# Nanobody variants against a Desulfarculaceae PC4 domain protein

The target was a transcriptional coactivator p15 (PC4) C-terminal domain-containing protein from Desulfarculaceae, possibly just one domain of it.

Target sequence: MATDYDELTIHYEEDGEVVVEELDKVILQKGTWTSVLYRYRQIDRKTGEMGPPKAALRRYQKTHGMYRKRDSINLSEKSAALLVEKLNQWFELG

Starting nanobody (VHH), 119 residues: QLQLVESGGGLVQPGGSLRLSCEASGFTFSKYVMYWYRQAPGKQRELVAFIMSRGRTNYADSVKGRFTISRDNAKNTVYLQMNSLRPEDTAIYYCVTLVSEEGDHYHYWGKGTPVTVSS

Computed backbone of the complex, before any changes:
């Protein structure tokens, strides 16, 4: 029930226990369609400890004054490295 | 009614210290994660630190070793001790908590307290 993009979070809990904790958030695109890049950690159910930092790209649509999650793409460190390499190459990012 | 009220901001010289406080009401403070975020002029809001209900903490790389987050559940208050302040720490600092409603999670923001680090 977020009504402003500042309220958006990837943080998630089940039964009072943290499943996903947000480490960072960057708004990539604002508007009716809002894209947000998150840095997060997720609980490792086998060990009960937080796993390593990961990245997720989420897209939200604002309808009736509220943001609804429409897409979520999780990036491993390996996938993120390849993504950055190719985007730097294609867009000649300095 | 949920409320987060920050205080303790001000003007300080580089190398100085400030302690921010956030008094919370309208929820069971001891059960909720508390965050400090900041927003520098022209930049997006960024996480500075958080402290979980059971006391585990996390810090942004830019503040590790200089800032300490703590909480006092008896006073419904979260603190941010900021030492060795630098001009780049200049920002509005926000107290934040998590709101959970039927599987939906979102951040609730205080009004913020300004911090200026300048000669």
């Amino acid at each position: 029930m977020a009504t402003d993009y500042d309220e958006l979070t990837i943080h998630y809990e089940e039964d009072g226990e943290v499943v996903v904790e947000e480490l960072d958030k960057v708004i990539l695109q604002k508007g009716t369609w809002t894209s947000v890049l998150y840095r997060y950690r997720q609980i490792d159910r086998k060990t009960g400890e937080m796993g390593p930092p990961k990245a997720a790209l989420r897209r939200y649509q604002k309808t009736h004054g509220m943001y609804r999650k429409r897409d979520s793409i999780n990036l491993s460190e390996k996938s993120a490295a390849l993504l950055v390499e190719k985007l730097n190459q294609w867009f000649e990012l300095g | 009614q949920l409320q987060l009220v920050e205080s303790g901001g001000g003007l300080v010289q580089p190398g100085g210290s400030l302690r921010l406080s956030c008094e919370a009401s309208g929820f069971t403070f001891s059960k909720y994660v508390m965050y400090w975020y900041r927003q520098a002029p022209g930049k997006q809001r960024e996480l500075v630190a958080f402290i979980m209900s059971r006391g585990r903490t996390n810090y942004a790389d830019s503040v590790k070793g200089r800032f300490t987050i703590s909480r006092d559940n008896a006073k419904n208050t979260v603190y941010l001790q900021m030492n060795s302040l630098r001009p780049e720490d200049t920002a509005i600092y926000y107290c934040v908590t998590l709101v959970s409603e039927e599987g939906d999670h979102y951040h609730y923001w205080g009004k913020g307290t300004p911090v200026t680090v300048s000669s």

The site lay mainly along the target's strands and N-terminal stretch, where acidic D6, E7, E13, E17 and E21 mixed with H11, Y12 and V18. Numbering is sequential along each chain and follows no antibody scheme. Every structure and binding effect described here was computed, not measured.

## 1. N58T

The binder carrying N58T in CDR2 was predicted to underperform the start, which served as the first working design. N58 had hydrogen-bonded to target R41, and the shorter threonine may not have reached it. The variant gave no reliable pose to confirm this, and the edit was dropped.

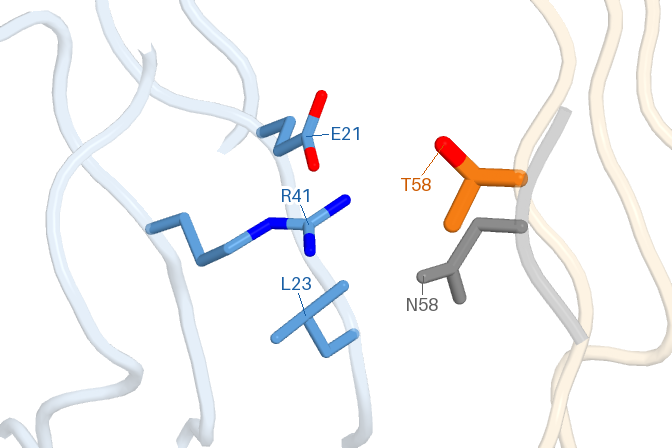
N58T with target E21, L23 and R41, showing the old side chain in gray, the new one in orange and target residues in blue. Dashes in these pictures mark polar contacts in a single prediction; a bond that most other predictions lack is treated as absent in the text.

## 2. H105G

Predicted affinity following H105G in CDR3 turned out far lower. H105 had rested against target Y12 and E13 and hydrogen-bonded to the E13 backbone. The variant could not be placed with confidence, perhaps because glycine removed that side chain and loosened the loop. Histidine stayed.

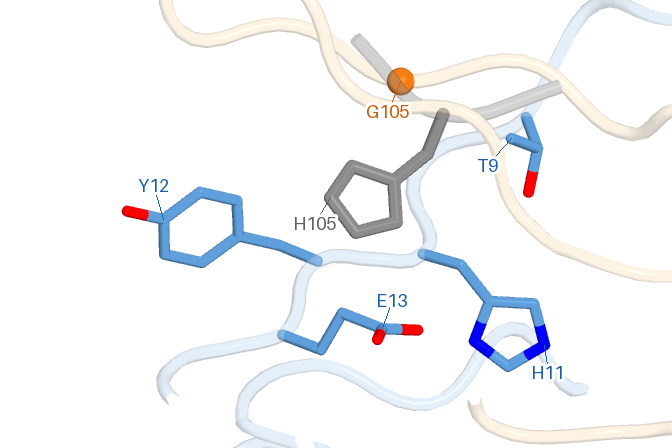
H105G with target T9, H11, Y12 and E13.

## 3. Y106F

Modelled binding after Y106F in CDR3 was far worse than that of the working design. Y106 had lain against target M1 and E7, while the variant's pose was uncertain. Phenylalanine lacks only the hydroxyl, so that group appeared important, though these contacts did not show why. Tyrosine was retained.

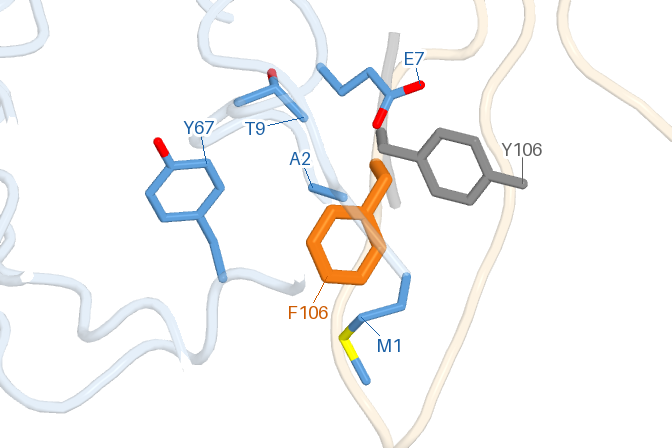
Y106F with target M1, A2, E7, T9 and Y67.

## 4. H105L

With H105L, the binder was predicted to fall far short of the working design, and the edit was discarded. No dependable pose emerged. Leucine offered bulk for target Y12 and E13, but probably could not replace a flat, polar ring capable of hydrogen bonding.

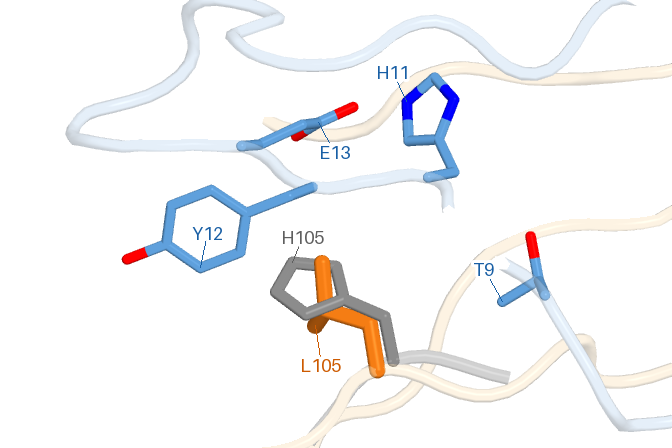
H105L beside target T9, H11, Y12 and E13.

## 5. H105D

Computed affinity following H105D was far lower, again without a settled pose. Aspartate would have brought negative charge close to target E13. Since glycine and leucine also fared badly, the likelier common cause was loss of histidine's particular shape and hydrogen bonding. H105 remained.

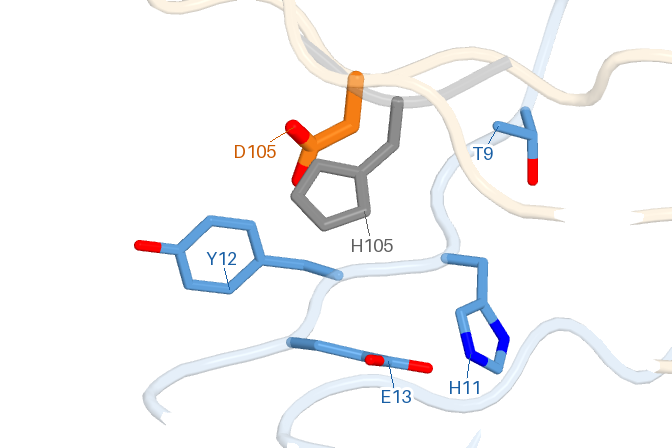
H105D near target T9, H11, Y12 and E13.

## 6. F50R

After F50R in CDR2, predicted binding was far worse than the working design's. F50 had packed against target E21 and L23, whereas arginine could not be reliably positioned. A charge complementary to E21 apparently did not make up for the lost hydrophobic ring, and phenylalanine stayed.

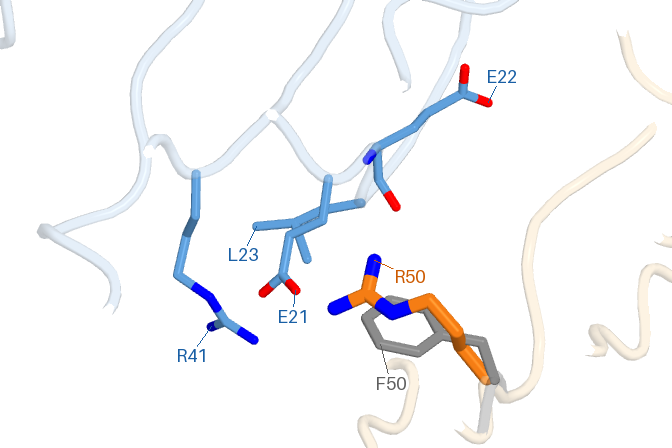
F50R laid onto the earlier design's pose, with target E21, E22, L23 and R41.

## 7. R56Y

The binder carrying R56Y in CDR2 was predicted to trail the working design by a wide margin. R56 had formed a salt bridge with target E21, despite sitting near the like-charged target R41. Tyrosine's contacts were uncertain, but losing the bridge plausibly outweighed any relief from repulsion. The edit was dropped.

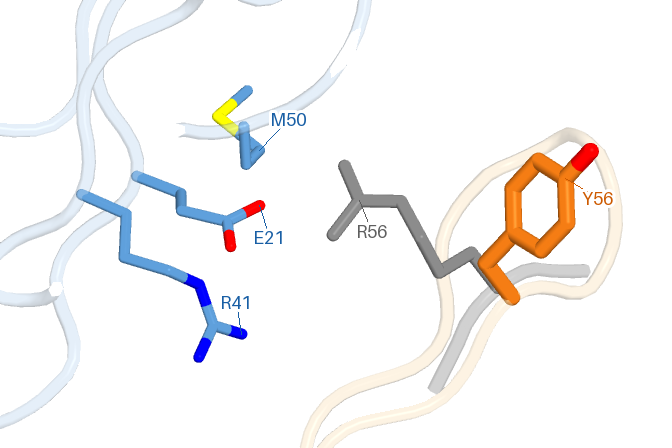
R56Y laid onto the earlier design's pose, with target E21, R41 and M50.

## 8. R54Y

Modelled affinity following R54Y in CDR2 came out far lower. R54 had made a salt bridge with target E17, which a neutral tyrosine could not reproduce. That loss was the likely cause, although the variant yielded no trustworthy pose. Arginine was kept.

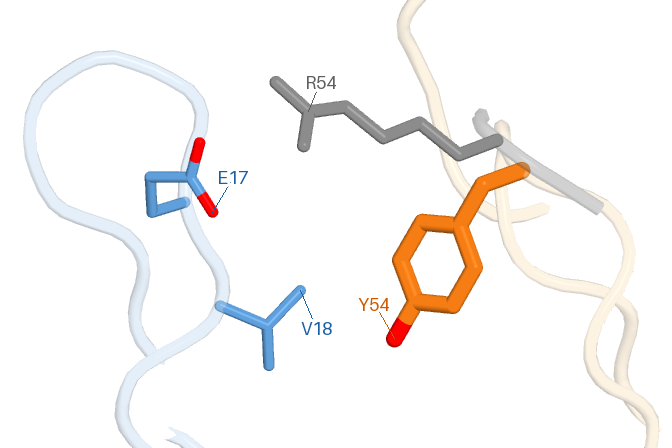
R54Y with target E17 and V18.

## 9. R56W

Binding after R56W was computed to be far weaker than that of the working design, and no clear pose emerged. Like tyrosine, tryptophan supplied aromatic surface where a positive partner for target E21 seemed to be needed. The edit was set aside.

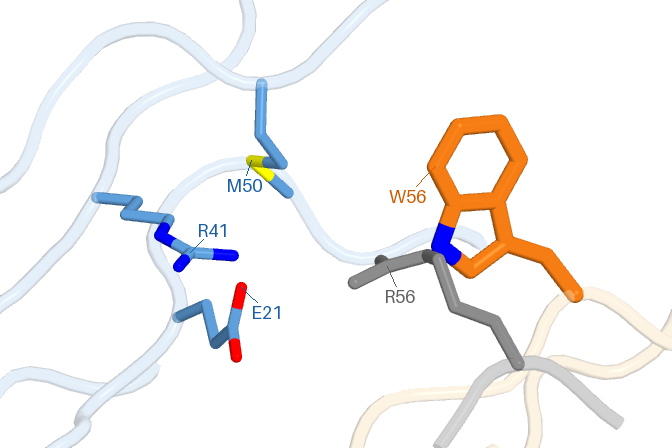
R56W with target E21, R41 and M50.

## 10. R56H

The R56H variant was predicted to bind far less well than the working design, and its placement was unresolved. Histidine is shorter than arginine and mostly neutral, so all three replacements were consistent with loss of the salt bridge to target E21. The start remained the working design.

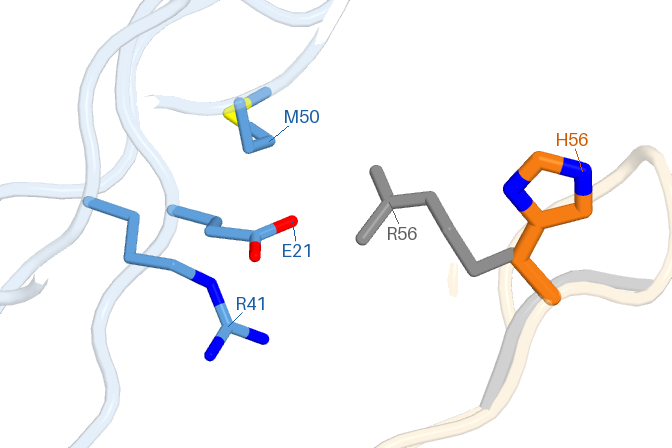
R56H laid onto the earlier design's pose, with target E21, R41 and M50.

## 11. Y32K

Predicted affinity following Y32K in CDR1 turned out higher. Y32 had made no consistent contact, whereas K32 formed a salt bridge with target E13. The pose also shifted: binder V33 gained a backbone hydrogen bond to E13 and packed against target E13 and G16. In the framework, Y37 lost its hydrogen bond to target E22, and Q44 lost its packing and hydrogen bond with target I27.

The new charge pair and closer CDR1 fit appeared to outweigh those losses. Y32K entered the working design.

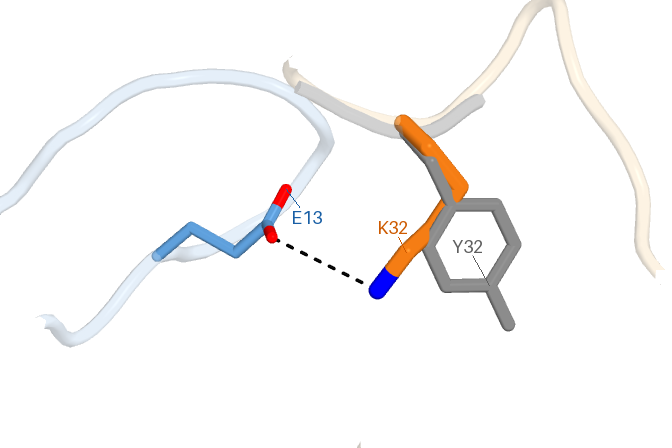
Y32K with target E13, the old binder laid onto the new pose.

## 12. Y35D

Modelled binding after Y35D in CDR1 was about on par with that of the working design. Y35 had leaned on target H11, while aspartate found no steady partner, and binder H107 lost its hydrogen bond to target T9. Neither contact seemed decisive in this pose. The edit was not carried forward.

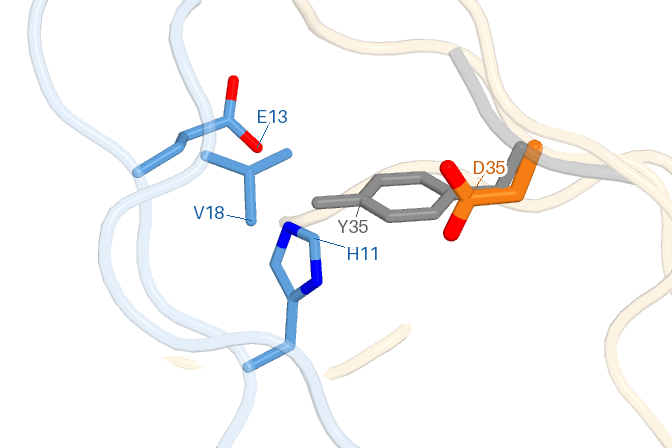
Y35D with target H11, E13 and V18.

## 13. M52Y

The binder carrying M52Y in CDR2 was predicted to perform far below the working design. M52 had nestled against target E17 and V18. The variant had no credible pose, possibly because a rigid ring could not fit where flexible methionine had. M52 stayed.

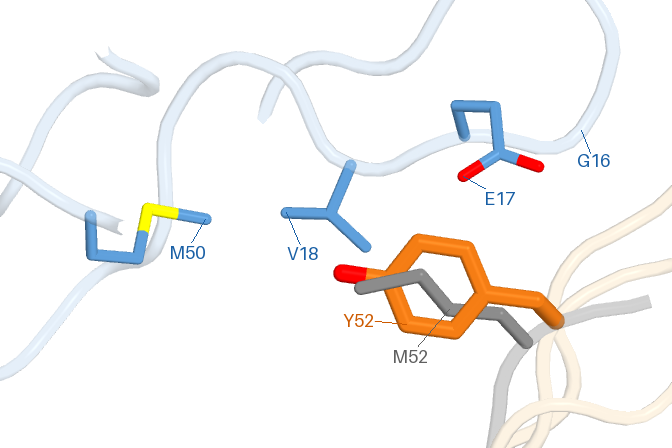
M52Y with target G16, E17, V18 and M50.

## 14. K31R

Computed affinity following K31R in CDR1 was essentially unchanged. Both side chains only grazed target E13, D15 and G16, so exchanging one positive residue for another probably altered little. Lysine was retained.

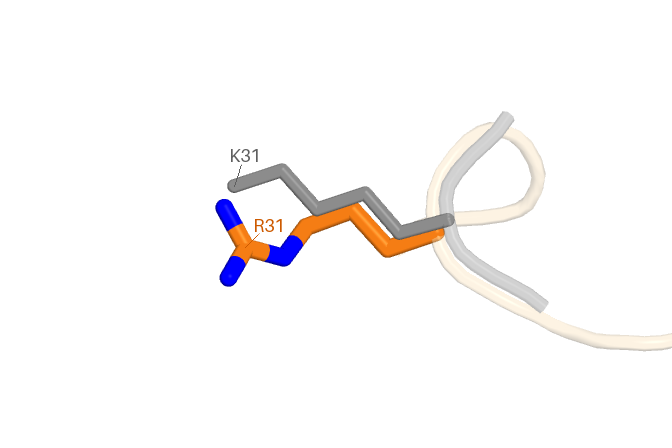
K31R, with no target residue close enough to be drawn.

## 15. E101W

Predicted binding after E101W in CDR3 was better than that of the working design. E101 had hydrogen-bonded to the backbone of target M1, while tryptophan lay against target M66 and R68. Binder E102 gained a salt bridge with R68, binder D104 traded packing against target M1 for K69, and binder K31 gained a backbone-to-backbone hydrogen bond with target G16.

A broad indole ring suits both methionine and arginine's flat face, and that fit may have helped alongside the rearranged contacts. E101W joined Y32K in the working design.

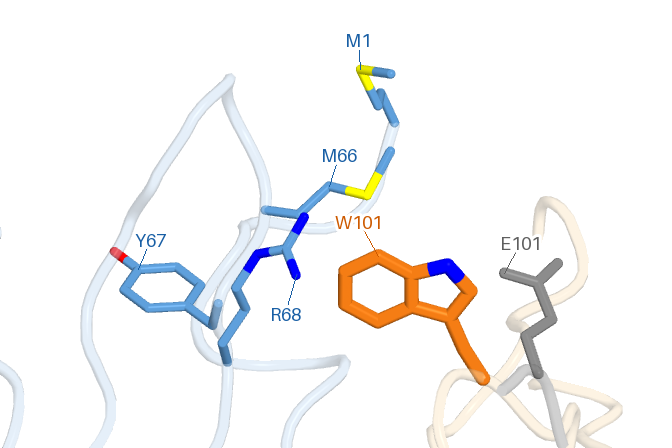
E101W with target M1, M66, Y67 and R68.

## 16. H107L

With H107L in CDR3, the binder was predicted to outperform the working design. Leucine preserved the backbone-to-backbone hydrogen bond with target E7 and the packing against E7 and T9. It gave up histidine's hydrogen bond to T9 and its contact with target H11.

The contacts alone did not explain the gain, though leucine may have been easier to bury than a polar ring. Round 12 had also suggested that the T9 bond was dispensable. The edit was kept.

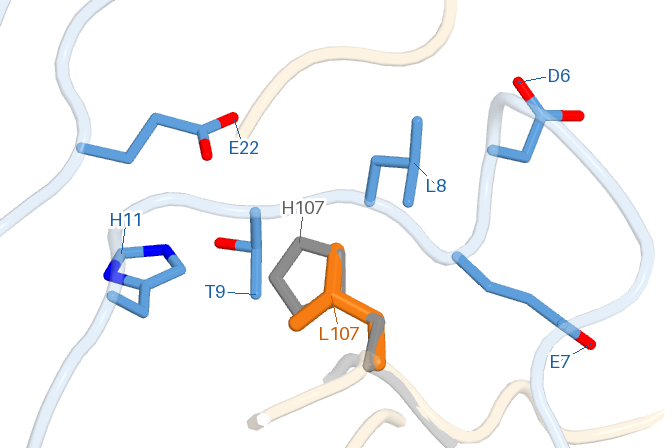
H107L with target D6, E7, L8, T9, H11 and E22.

## The final design and what the target favored

The best design combined Y32K, E101W and H107L and was predicted to bind far better than the start, with a confidently modelled interface.

Final sequence: QLQLVESGGGLVQPGGSLRLSCEASGFTFSKKVMYWYRQAPGKQRELVAFIMSRGRTNYADSVKGRFTISRDNAKNTVYLQMNSLRPEDTAIYYCVTLVSWEGDHYLYWGKGTPVTVSS

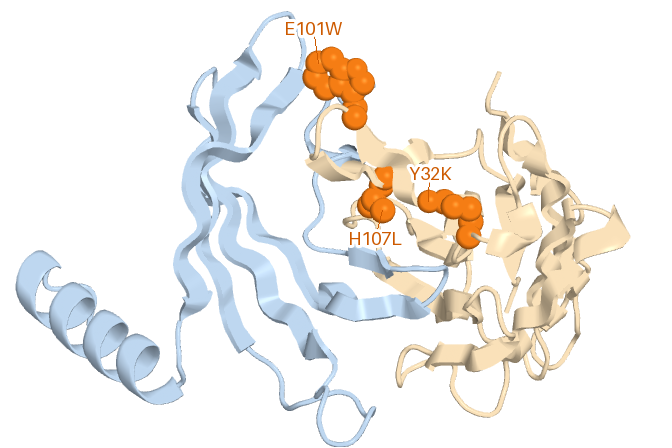
The whole final complex, with the target in pale blue, the binder in pale orange and the side chains changed by Y32K, E101W and H107L as orange spheres.

The predictions favored positive side chains that reached the target's glutamates, with binder K32 pairing with E13 and R54 with E17. Framework R45 also paired with target D6, but was never varied. Beside these charges, the models preferred a hydrophobic ring at binder position 50 and flexible methionine at 52, both against target V18. Binder R56 and N58 mattered in the starting pose but were not among the final contacts, and neither was retested after the shift.

In CDR3, the predictions favored a large aromatic at 101 near target R68, histidine at 105 against target Y12, tyrosine with its hydroxyl at 106, and leucine at 107 over target E7 and T9. Binder positions 31 and 35 each tolerated the one replacement tried. The changes to avoid, by these predictions, were replacing H105, removing the Y106 hydroxyl, exchanging R54 or R56 for aromatics, shortening N58 to threonine, and placing arginine at 50 or tyrosine at 52.